The target is a DUF2218 domain-containing protein from Halopseudomonas, possibly one domain of the full protein, and the binder is a nanobody.

Target sequence: MPQSNATVQTLHGSAYISRLCKHWSHRFDVTLTADEGRIDFGDSKHCVLQALPDGISMEIHAPDQESLESLERVVVDHLLRMAKHDKPSDAVWTRR

Starting nanobody, numbered straight along the chain: QVQLVESGGGLVQAGGSLRLSCAASGSISSINSFGWYRQAPGKERELVAAIDSDGDTDYADSVKGRFTISRDNAKNTVYLQMNSLKPEDTAVYYCNFIQFVYLGGEYTLTKYWGKGTPVTVSS

A model of the two together, with the target as the first chain:
């Protein structure tokens, strides 16, 4: 199954992850811990976000390459909407 | 636990307006979101609008520009202002409340549903 990983720099990782999970809670299945969020988009697509001291680690799974690339854009776009106090660094995706 | 009290449904002529309300009471967490869903006869329940505890909103395409979701955090109450109503908006409307409660190192997501309030739009 295609997978993609990226990290962005921010000092507000946990706050942004929790806001993202809250935002998507009506549309998708979501789980949240103090420093990790998981969103299940259905159709064999999901994202795991992990808070790091200086950033957010993101891991995305999708059934094919086109769905993977689309989900990368969707996740980054929405993460940036949650980023009300700083601008996280650009995401550089490493695909498998 | 959380209890939901809905009000505001009814019968209205096309082009008219209605305002739905849903009040949540009980043990309310700071990480939460209200949603309005609707279900017409023979159709699946669909999300109409949502608003989270930070005030971020989301709308179904079919209602953008006509419906406005808002909330009063002091009263833990969500509102749906429905303007320019069409017969296609006829459905039972359900309040949904989702909250994240921290327990044992993780958040437990709990969902609560209202009993539903019928809205009929006559042509």
């Amino acid at each position: 199954m295609p997978q993609s990983n990226a990290t962005v720099q921010t000092l507000h990782g946990s706050a942004y992850i929790s806001r993202l999970c809250k935002h998507w809670s009506h549309r998708f299945d979501v789980t949240l811990t103090a420093d990790e969020g998981r969103i299940d988009f259905g159709d064999s697509k999901h994202c795991v976000l992990q808070a790091l001291p200086d950033g957010i680690s993101m891991e995305i799974h999708a059934p094919d390459q086109e769905s993977l690339e689309s989900l990368e854009r969707v996740v980054v776009d929405h993460l940036l909407r949650m980023a009300k106090h700083d601008k996280p660094s650009d995401a550089v995706w490493t695909r498998r | 636990q959380v209890q939901l009290v809905e009000s505001g449904g009814g019968l209205v002529q096309a082009g008219g307006s209605l305002r739905l309300s849903c009040a949540a009471s009980g043990s309310i967490s700071s990480i939460n979101s209200f949603g309005w869903y609707r279900q017409a006869p023979g159709k699946e329940r669909e999300l109409v609008a949502a608003i989270d505890s930070d005030g971020d909103t989301d709308y179904a395409d079919s209602v953008k520009g006509r419906f406005t979701i808002s909330r009063d955090n002091a009263k833990n109450t969500v509102y749906l202002q429905m303007n320019s109503l069409k017969p296609e908006d006829t459905a039972v409307y359900y309040c949904n409340f989702i909250q994240f409660v921290y327990l044992g190192g993780e958040y437990t997501l709990t969902k609560y549903w209202g009993k539903g309030t019928p809205v009929t739009v006559s042509s």

Every structure and every binding outcome described here was computed, not measured.

If the binder was given Ser33 to Leu, Thr57 to Pro and Asn96 to Asp, it was predicted to bind the target worse. In the parent, Ser33 in CDR1 hydrogen-bonded to the target's His26 through both side chain and backbone, and Asn96 in CDR3 hydrogen-bonded to the same histidine. Thr57 in CDR2 had no steady contact. The variant's interface could not be modelled with confidence. Leucine cannot hydrogen-bond through its side chain, which may have hurt beside His26, but the three edits were not separated. The parent stayed.

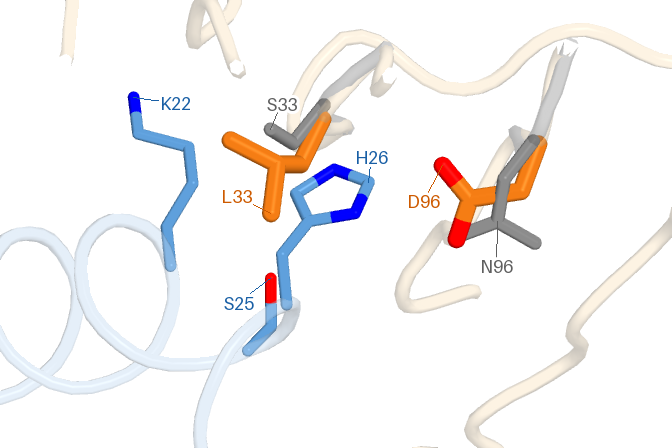
Ser33 to Leu and Asn96 to Asp near the target's Lys22, Ser25 and His26, with the variant laid onto the earlier design's pose; the old side chains are gray, the new ones orange and the target's residues blue. Only one of the repeated predictions is pictured each time, with dashes for its possible hydrogen bonds; the text counts only contacts that most of the models share.

Against the target, Phe34 to Met with Ser53 to Pro made for a worse binder, by prediction. Phe34, in CDR1, had used its backbone to hydrogen-bond to the target's His26. Ser53, in CDR2, had hydrogen-bonded to the target's Lys22. Proline has no side-chain group to replace that second bond, a plausible reason for the loss, though the variant's own contacts were too uncertain to read. The parent was kept.

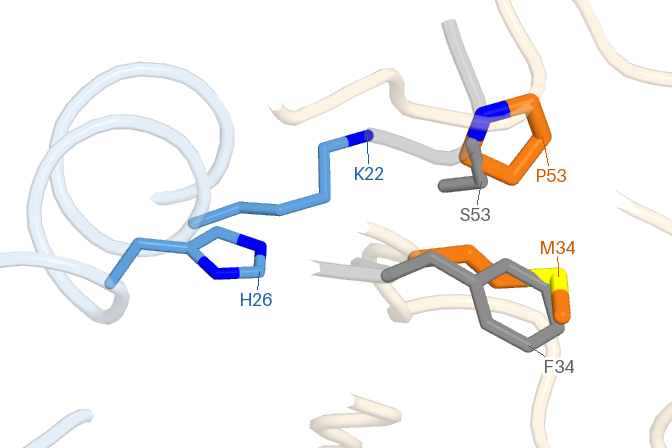
Ser53 to Pro and Phe34 to Met, with the target's Lys22 and His26.

Here's my read on Ser33 to Thr with Leu109 to Val: probably no real difference in affinity. Thr33 made only light contact with the target's Lys22, Ser25 and His26, without the hydrogen bonds Ser33 had made, and the binder's Asn96 stopped packing against His26. Val109, in CDR3, grazed the target's Val30, much as Leu109 had grazed Ser25 and Val30. The contacts alone would have suggested a loss, so they don't explain the level result. The variant was not carried forward.

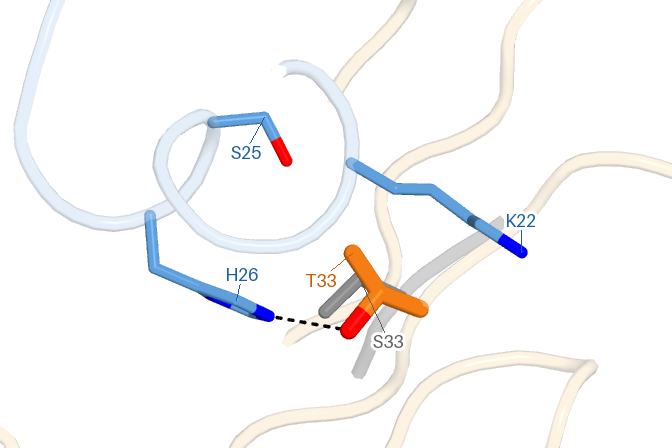
Ser33 to Thr beside the target's Lys22, Ser25 and His26.

The variant Ser53 to Pro, Asp56 to Ser and Asp58 to Ser, modelled against the target, gave a predicted loss in affinity. All three sites are in CDR2. The parent's Ser53 hydrogen-bonded to the target's Lys22, while Asp56 and Asp58 formed salt bridges with the target's Lys84 and Arg27. Serine is uncharged, so neither replacement could keep its salt bridge, which probably contributed. No reliable pose emerged to show what took their place, and the parent stood.

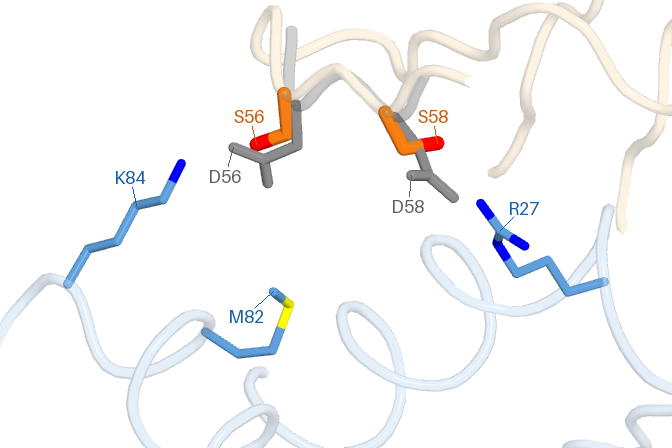
Asp56 to Ser and Asp58 to Ser near the target's Arg27, Met82 and Lys84, with the variant laid onto the earlier design's pose.

Phe34 to Met, Asp56 to Ile and Leu109 to Ile, compared with the parent, were predicted to enhance affinity for the target. Met34 had no steady contact, and Ile56 gave up the salt bridge with the target's Lys84 for a light touch on Arg19 and His23. Ile109 now packed against the target's Val30, a sensible match of two greasy side chains. Elsewhere, the binder's Asn32 gained packing on Lys22, and Asp58 added contacts with His26 while holding its salt bridge with Arg27. Ile31 and Ser33 lost contacts in exchange. The gain belongs to the trio, which became the new parent.

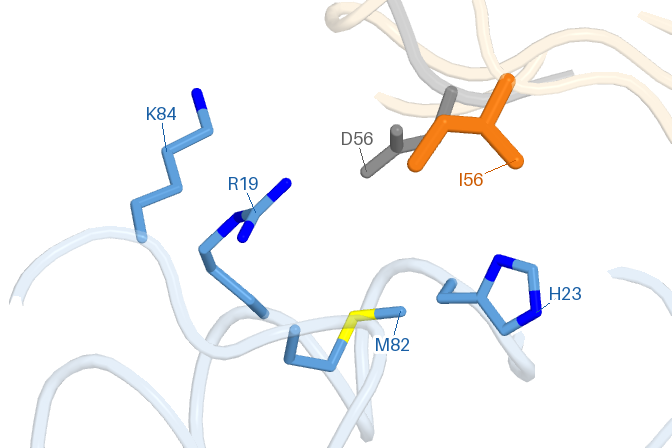
Asp56 to Ile, with the target's Arg19, His23, Met82 and Lys84.

If the binder was given Ile56 to Glu and Ile109 to Leu, it was predicted to bind the target worse. Glu56 did form a salt bridge with the target's Lys84, replacing isoleucine's light contact with Arg19 and His23. Leu109, however, only brushed Ser25 and Val30, where Ile109 had packed on Val30. The new charge pair evidently did not make up for whatever the two edits cost together. The parent remained in place.

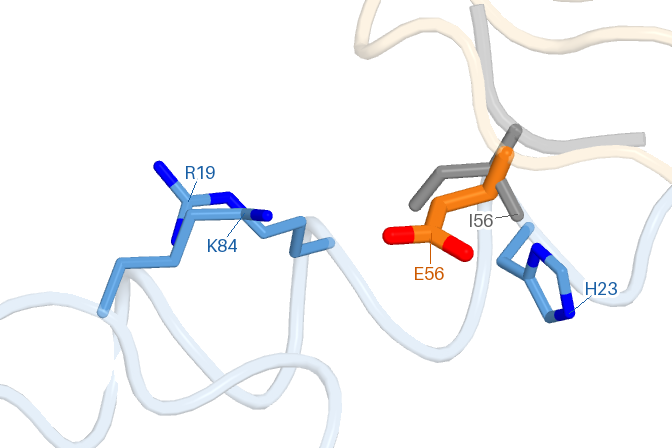
Ile56 to Glu near the target's Arg19, His23 and Lys84.

Against the target, Asn32 to Glu with Tyr107 to Ile made for a far worse binder, by prediction. Asn32, in CDR1, had packed on the target's Lys22. Tyr107, in CDR3, had paired backbone to backbone with the target's Leu32 and laid its side chain against Leu32 and Thr33. Isoleucine lacks tyrosine's aromatic ring, which may have weakened that packing. The model gave no trustworthy placement for either new residue, so the shares of blame are unknown, and the parent was retained.

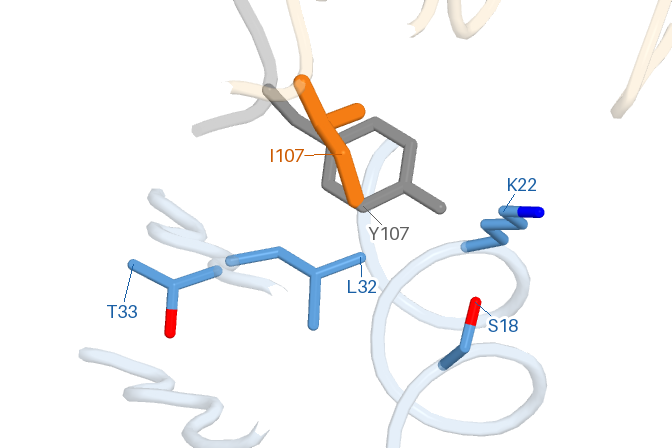
Tyr107 to Ile, with the target's Ser18, Lys22, Leu32 and Thr33.

Here's my read on Asn32 to Ser, Asp58 to Ala and Tyr102 to Phe: probably a large loss in affinity. In the parent, Asp58 formed a salt bridge with the target's Arg27 and also hydrogen-bonded to and packed on His26. Alanine has no charge to offer Arg27, a likely part of the problem. Asn32 had packed on Lys22, while Tyr102, in CDR3, had only grazed Ala34. The variant's interface was again unresolved, and the parent carried on.

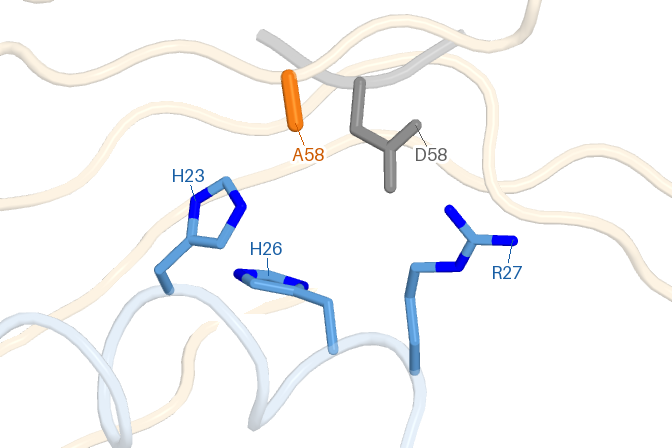
Asp58 to Ala near the target's His23, His26 and Arg27.

The variant Ile56 to Leu, Tyr102 to Arg and Tyr107 to Phe, modelled against the target, gave a predicted loss in affinity. On contacts alone this is puzzling. Leu56 packed on the target's His23 and Met82, more than Ile56 had managed. Arg102 touched Ala34 as lightly as the tyrosine had, and Phe107 kept both the backbone pairing with Leu32 and the packing on Leu32 and Thr33. Nothing in the modelled contacts accounts for the drop. The parent was unchanged.

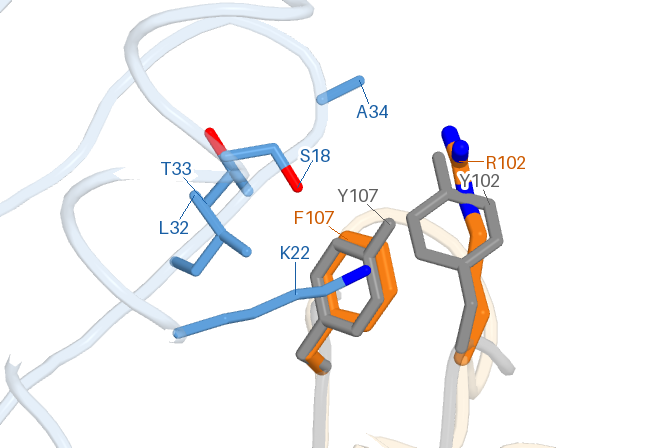
Tyr107 to Phe and Tyr102 to Arg, with the target's Ser18, Lys22, Leu32, Thr33 and Ala34.

Asn32 to Arg with Phe100 to Ser, compared with the parent, was predicted to reduce affinity for the target greatly. Phe100, in CDR3, had packed on four target residues: Lys22, Ser25, Val30 and Leu32. Serine is much smaller and polar, so it probably could not fill that space. Arg32 also put a positive charge where Asn32 had packed on the positively charged Lys22. The pose was too uncertain to divide the loss between them, and the parent stayed.

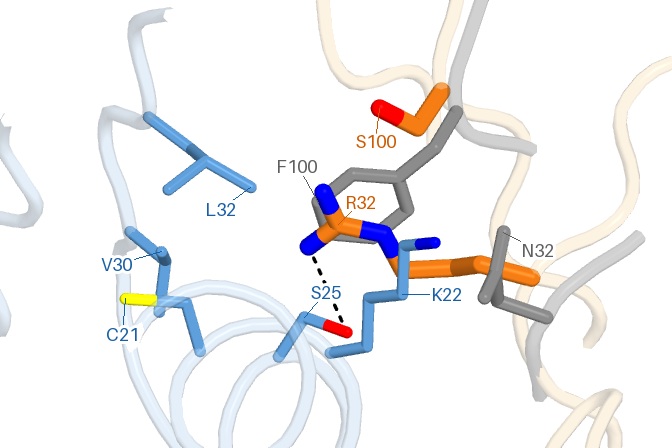
Phe100 to Ser and Asn32 to Arg near the target's Cys21, Lys22, Ser25, Val30 and Leu32.

If the binder was given Ser33 to Thr, Asp58 to Trp and Phe100 to Gln, it was predicted to bind the target far worse. Ser33 had been only lightly in contact with the target's Ser25 and His26. The other two had more to lose: Asp58 its salt bridge with Arg27, and Phe100 its packing on Lys22, Ser25, Val30 and Leu32. Tryptophan carries no charge and glutamine no aromatic ring, so both swaps plausibly hurt. No dependable new contacts could be seen, and the parent held.

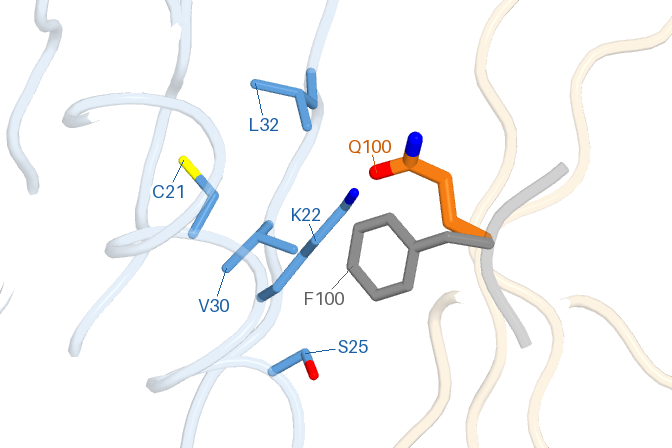
Phe100 to Gln, with the target's Cys21, Lys22, Ser25, Val30 and Leu32 and the variant laid onto the earlier design's pose.

Against the target, Ser33 to Leu, Asp58 to Ala and Ile109 to Ser made for a far worse binder, by prediction. Asp58 again stood to lose its salt bridge with the target's Arg27 and its contacts with His26, and Ile109 its packing on Val30. Ser33 had touched Ser25 and His26 only lightly. Removing the charge opposite Arg27 is a likely contributor, but the unresolved interface does not isolate it. The parent was kept.

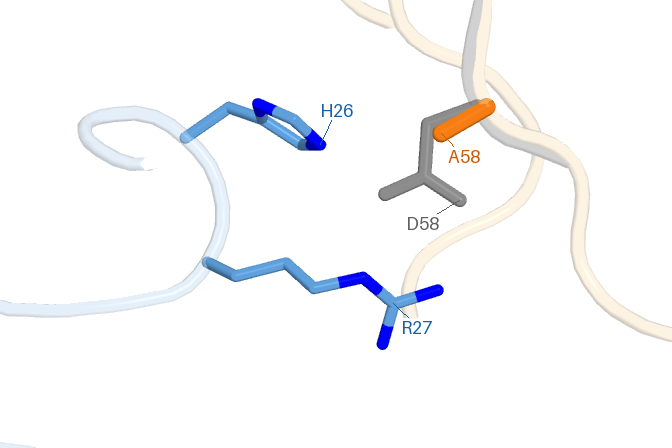
Asp58 to Ala beside the target's His26 and Arg27, with the variant laid onto the earlier design's pose.

Here's my read on Ser33 to Glu, Ile98 to Leu and Ile109 to Ala: probably a large loss in affinity. Ile98, in CDR3, had packed on the target's Ser25 and His26, and Ile109 on Val30. Alanine is smaller than isoleucine and may have left Val30 poorly covered. Glu33 brought a larger, charged side chain to a place where serine had made light contact. The binder's new position was not predicted confidently, so no single edit can be blamed. The parent continued.

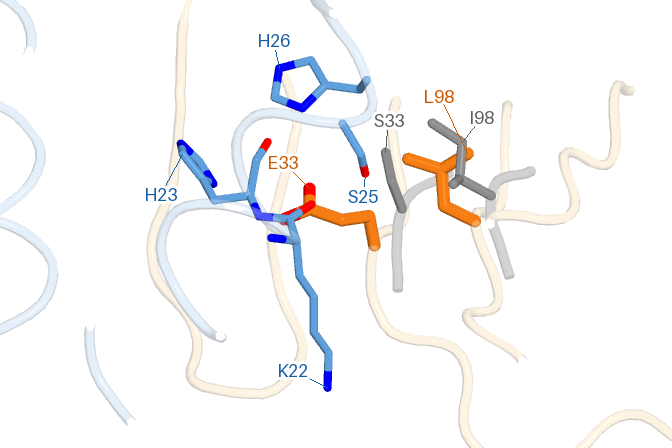
Ser33 to Glu and Ile98 to Leu, with the target's Lys22, His23, Ser25 and His26.

The variant Ile31 to Phe with Ser53 to Asn, modelled against the target, gave a predicted gain in affinity. Neither parent residue had a steady contact. Phe31, in CDR1, now packed on the target's Ser18 and Lys22, and Asn53, in CDR2, hydrogen-bonded to Lys22. The binder's Ser33 regained its hydrogen bond to and packing on His26, and Asp52 packed on Lys22. In return, Asn32 left Lys22 and Asp58 gave up its contacts with His26. Phenylalanine's larger surface probably helped, though the two edits were not tested apart. This pair became the parent.

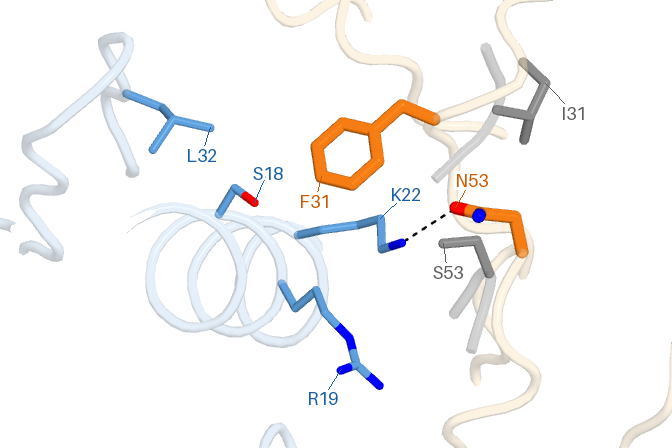
Ile31 to Phe and Ser53 to Asn near the target's Ser18, Arg19, Lys22 and Leu32, with the old binder laid onto the new pose.

Asp52 to Thr with Gln99 to Asn, compared with the parent, was predicted to enhance affinity for the target. Asp52, in CDR2, had formed a salt bridge with the target's Lys22 and packed on it. Thr52 lost the charge but packed on both Lys22 and His23, and the binder's Ile56 now packed on His23 too. Residue 99, in CDR3, had no steady contact before or after. The broader packing may have outweighed the lost salt bridge, especially as the binder's Asp54 still paired with Lys22. The variant was taken forward as the parent.

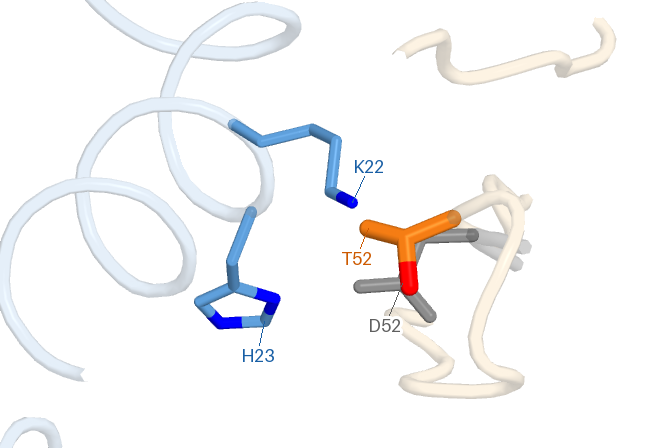
Asp52 to Thr, with the target's Lys22 and His23.

If the binder was given Tyr102 to Leu and Glu106 to Arg, it was predicted to bind the target no differently. Tyr102 had packed on the target's Ala34, and Leu102 had no steady contact. Arg106 lightly touched Thr31, Leu32 and Thr33, where Glu106 had touched only the last two. Both sites, in CDR3, seem to carry little of the binding, since even reversing the charge at 106 changed nothing overall. The parent was left as it was.

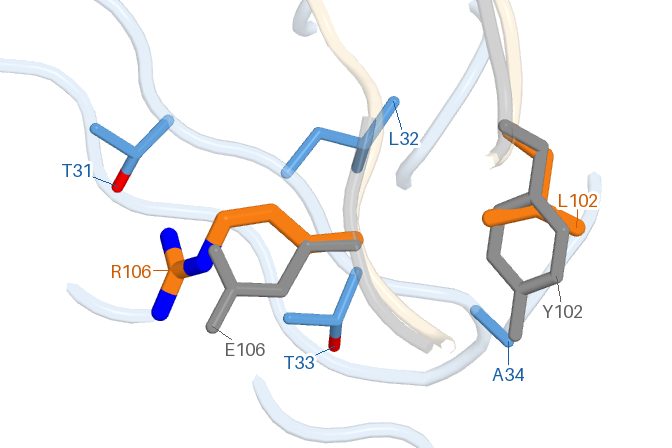
Glu106 to Arg and Tyr102 to Leu near the target's Thr31, Leu32, Thr33 and Ala34.

Against the target, Glu106 to Leu with Tyr107 to Met made for a far worse binder, by prediction. Leu106 lost the light contact with Leu32 and Thr33. Met107 still packed on Leu32, but the backbone pairing with Leu32 and the packing on Thr33 were gone. The damage spread: the binder's Phe100 no longer packed on Ser25 or Leu32, and Thr57 lost its backbone hydrogen bond to Arg81. Methionine has no aromatic ring, which may be why it served poorly here. The parent stood.

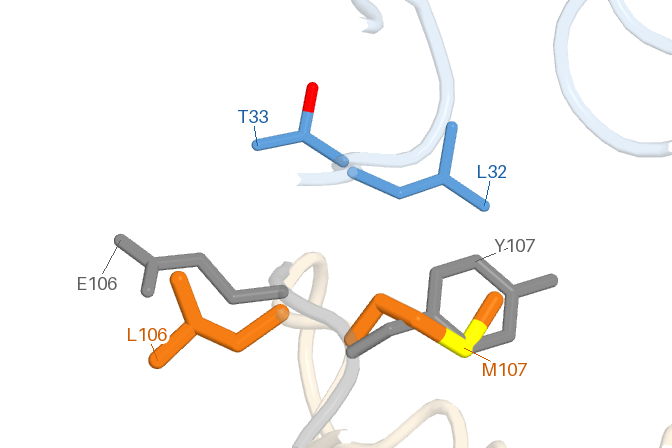
Tyr107 to Met and Glu106 to Leu, with the target's Leu32 and Thr33.

The best design overall was therefore the one that gained Thr52 and Asn99. It was predicted to bind far better than the start, from which it differs by Ile31 to Phe, Phe34 to Met, Asp52 to Thr, Ser53 to Asn, Asp56 to Ile, Gln99 to Asn and Leu109 to Ile.

Best design: QVQLVESGGGLVQAGGSLRLSCAASGSISSFNSMGWYRQAPGKERELVAAITNDGITDYADSVKGRFTISRDNAKNTVYLQMNSLKPEDTAVYYCNFINFVYLGGEYTITKYWGKGTPVTVSS

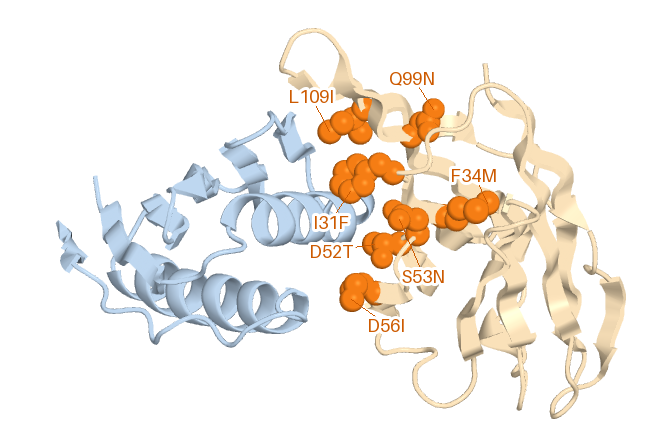
The whole final complex, with the target pale blue, the binder pale orange and the side chains that differ from the start shown as orange spheres.

What does this target want from a binder? The predictions favor an aromatic, greasy CDR3 against the target's Lys22, Ser25, Val30 and Leu32. Phe100 is the center of that patch, and both polar replacements came with large losses. Tyr107 is best left alone: isoleucine, phenylalanine and methionine all appeared in losing combinations, even though phenylalanine kept the contacts. At 109, isoleucine packs on Val30 and looks the best choice, while the small residues serine and alanine appeared only in much worse variants.

In CDR2, the predictions favor keeping a negative charge at 58 for the target's Arg27; serine, alanine and tryptophan there all came with losses. Asp54, never varied, pairs with Arg19 and Lys22. More charge is not automatically better, because the gains included Asp56 to Ile and Asp52 to Thr, and Glu56 regained a salt bridge in a variant that still lost. Asparagine at 53 can hydrogen-bond to Lys22, whereas proline there lost both times.

In CDR1, Phe31 offers broad packing on Ser18 and Lys22. A small, hydroxyl-bearing residue suits 33, next to His26: serine is the safe choice, threonine was neutral in one pairing, and leucine and glutamate are better avoided. Asn32 is also worth keeping, since all three of its replacements were in losing variants. Positions 102 and 106 look more forgiving, though not for every substitution. Most of these edits were tried in company, so each lesson is a lean rather than a proof, and whether any of these designs really binds is unknown.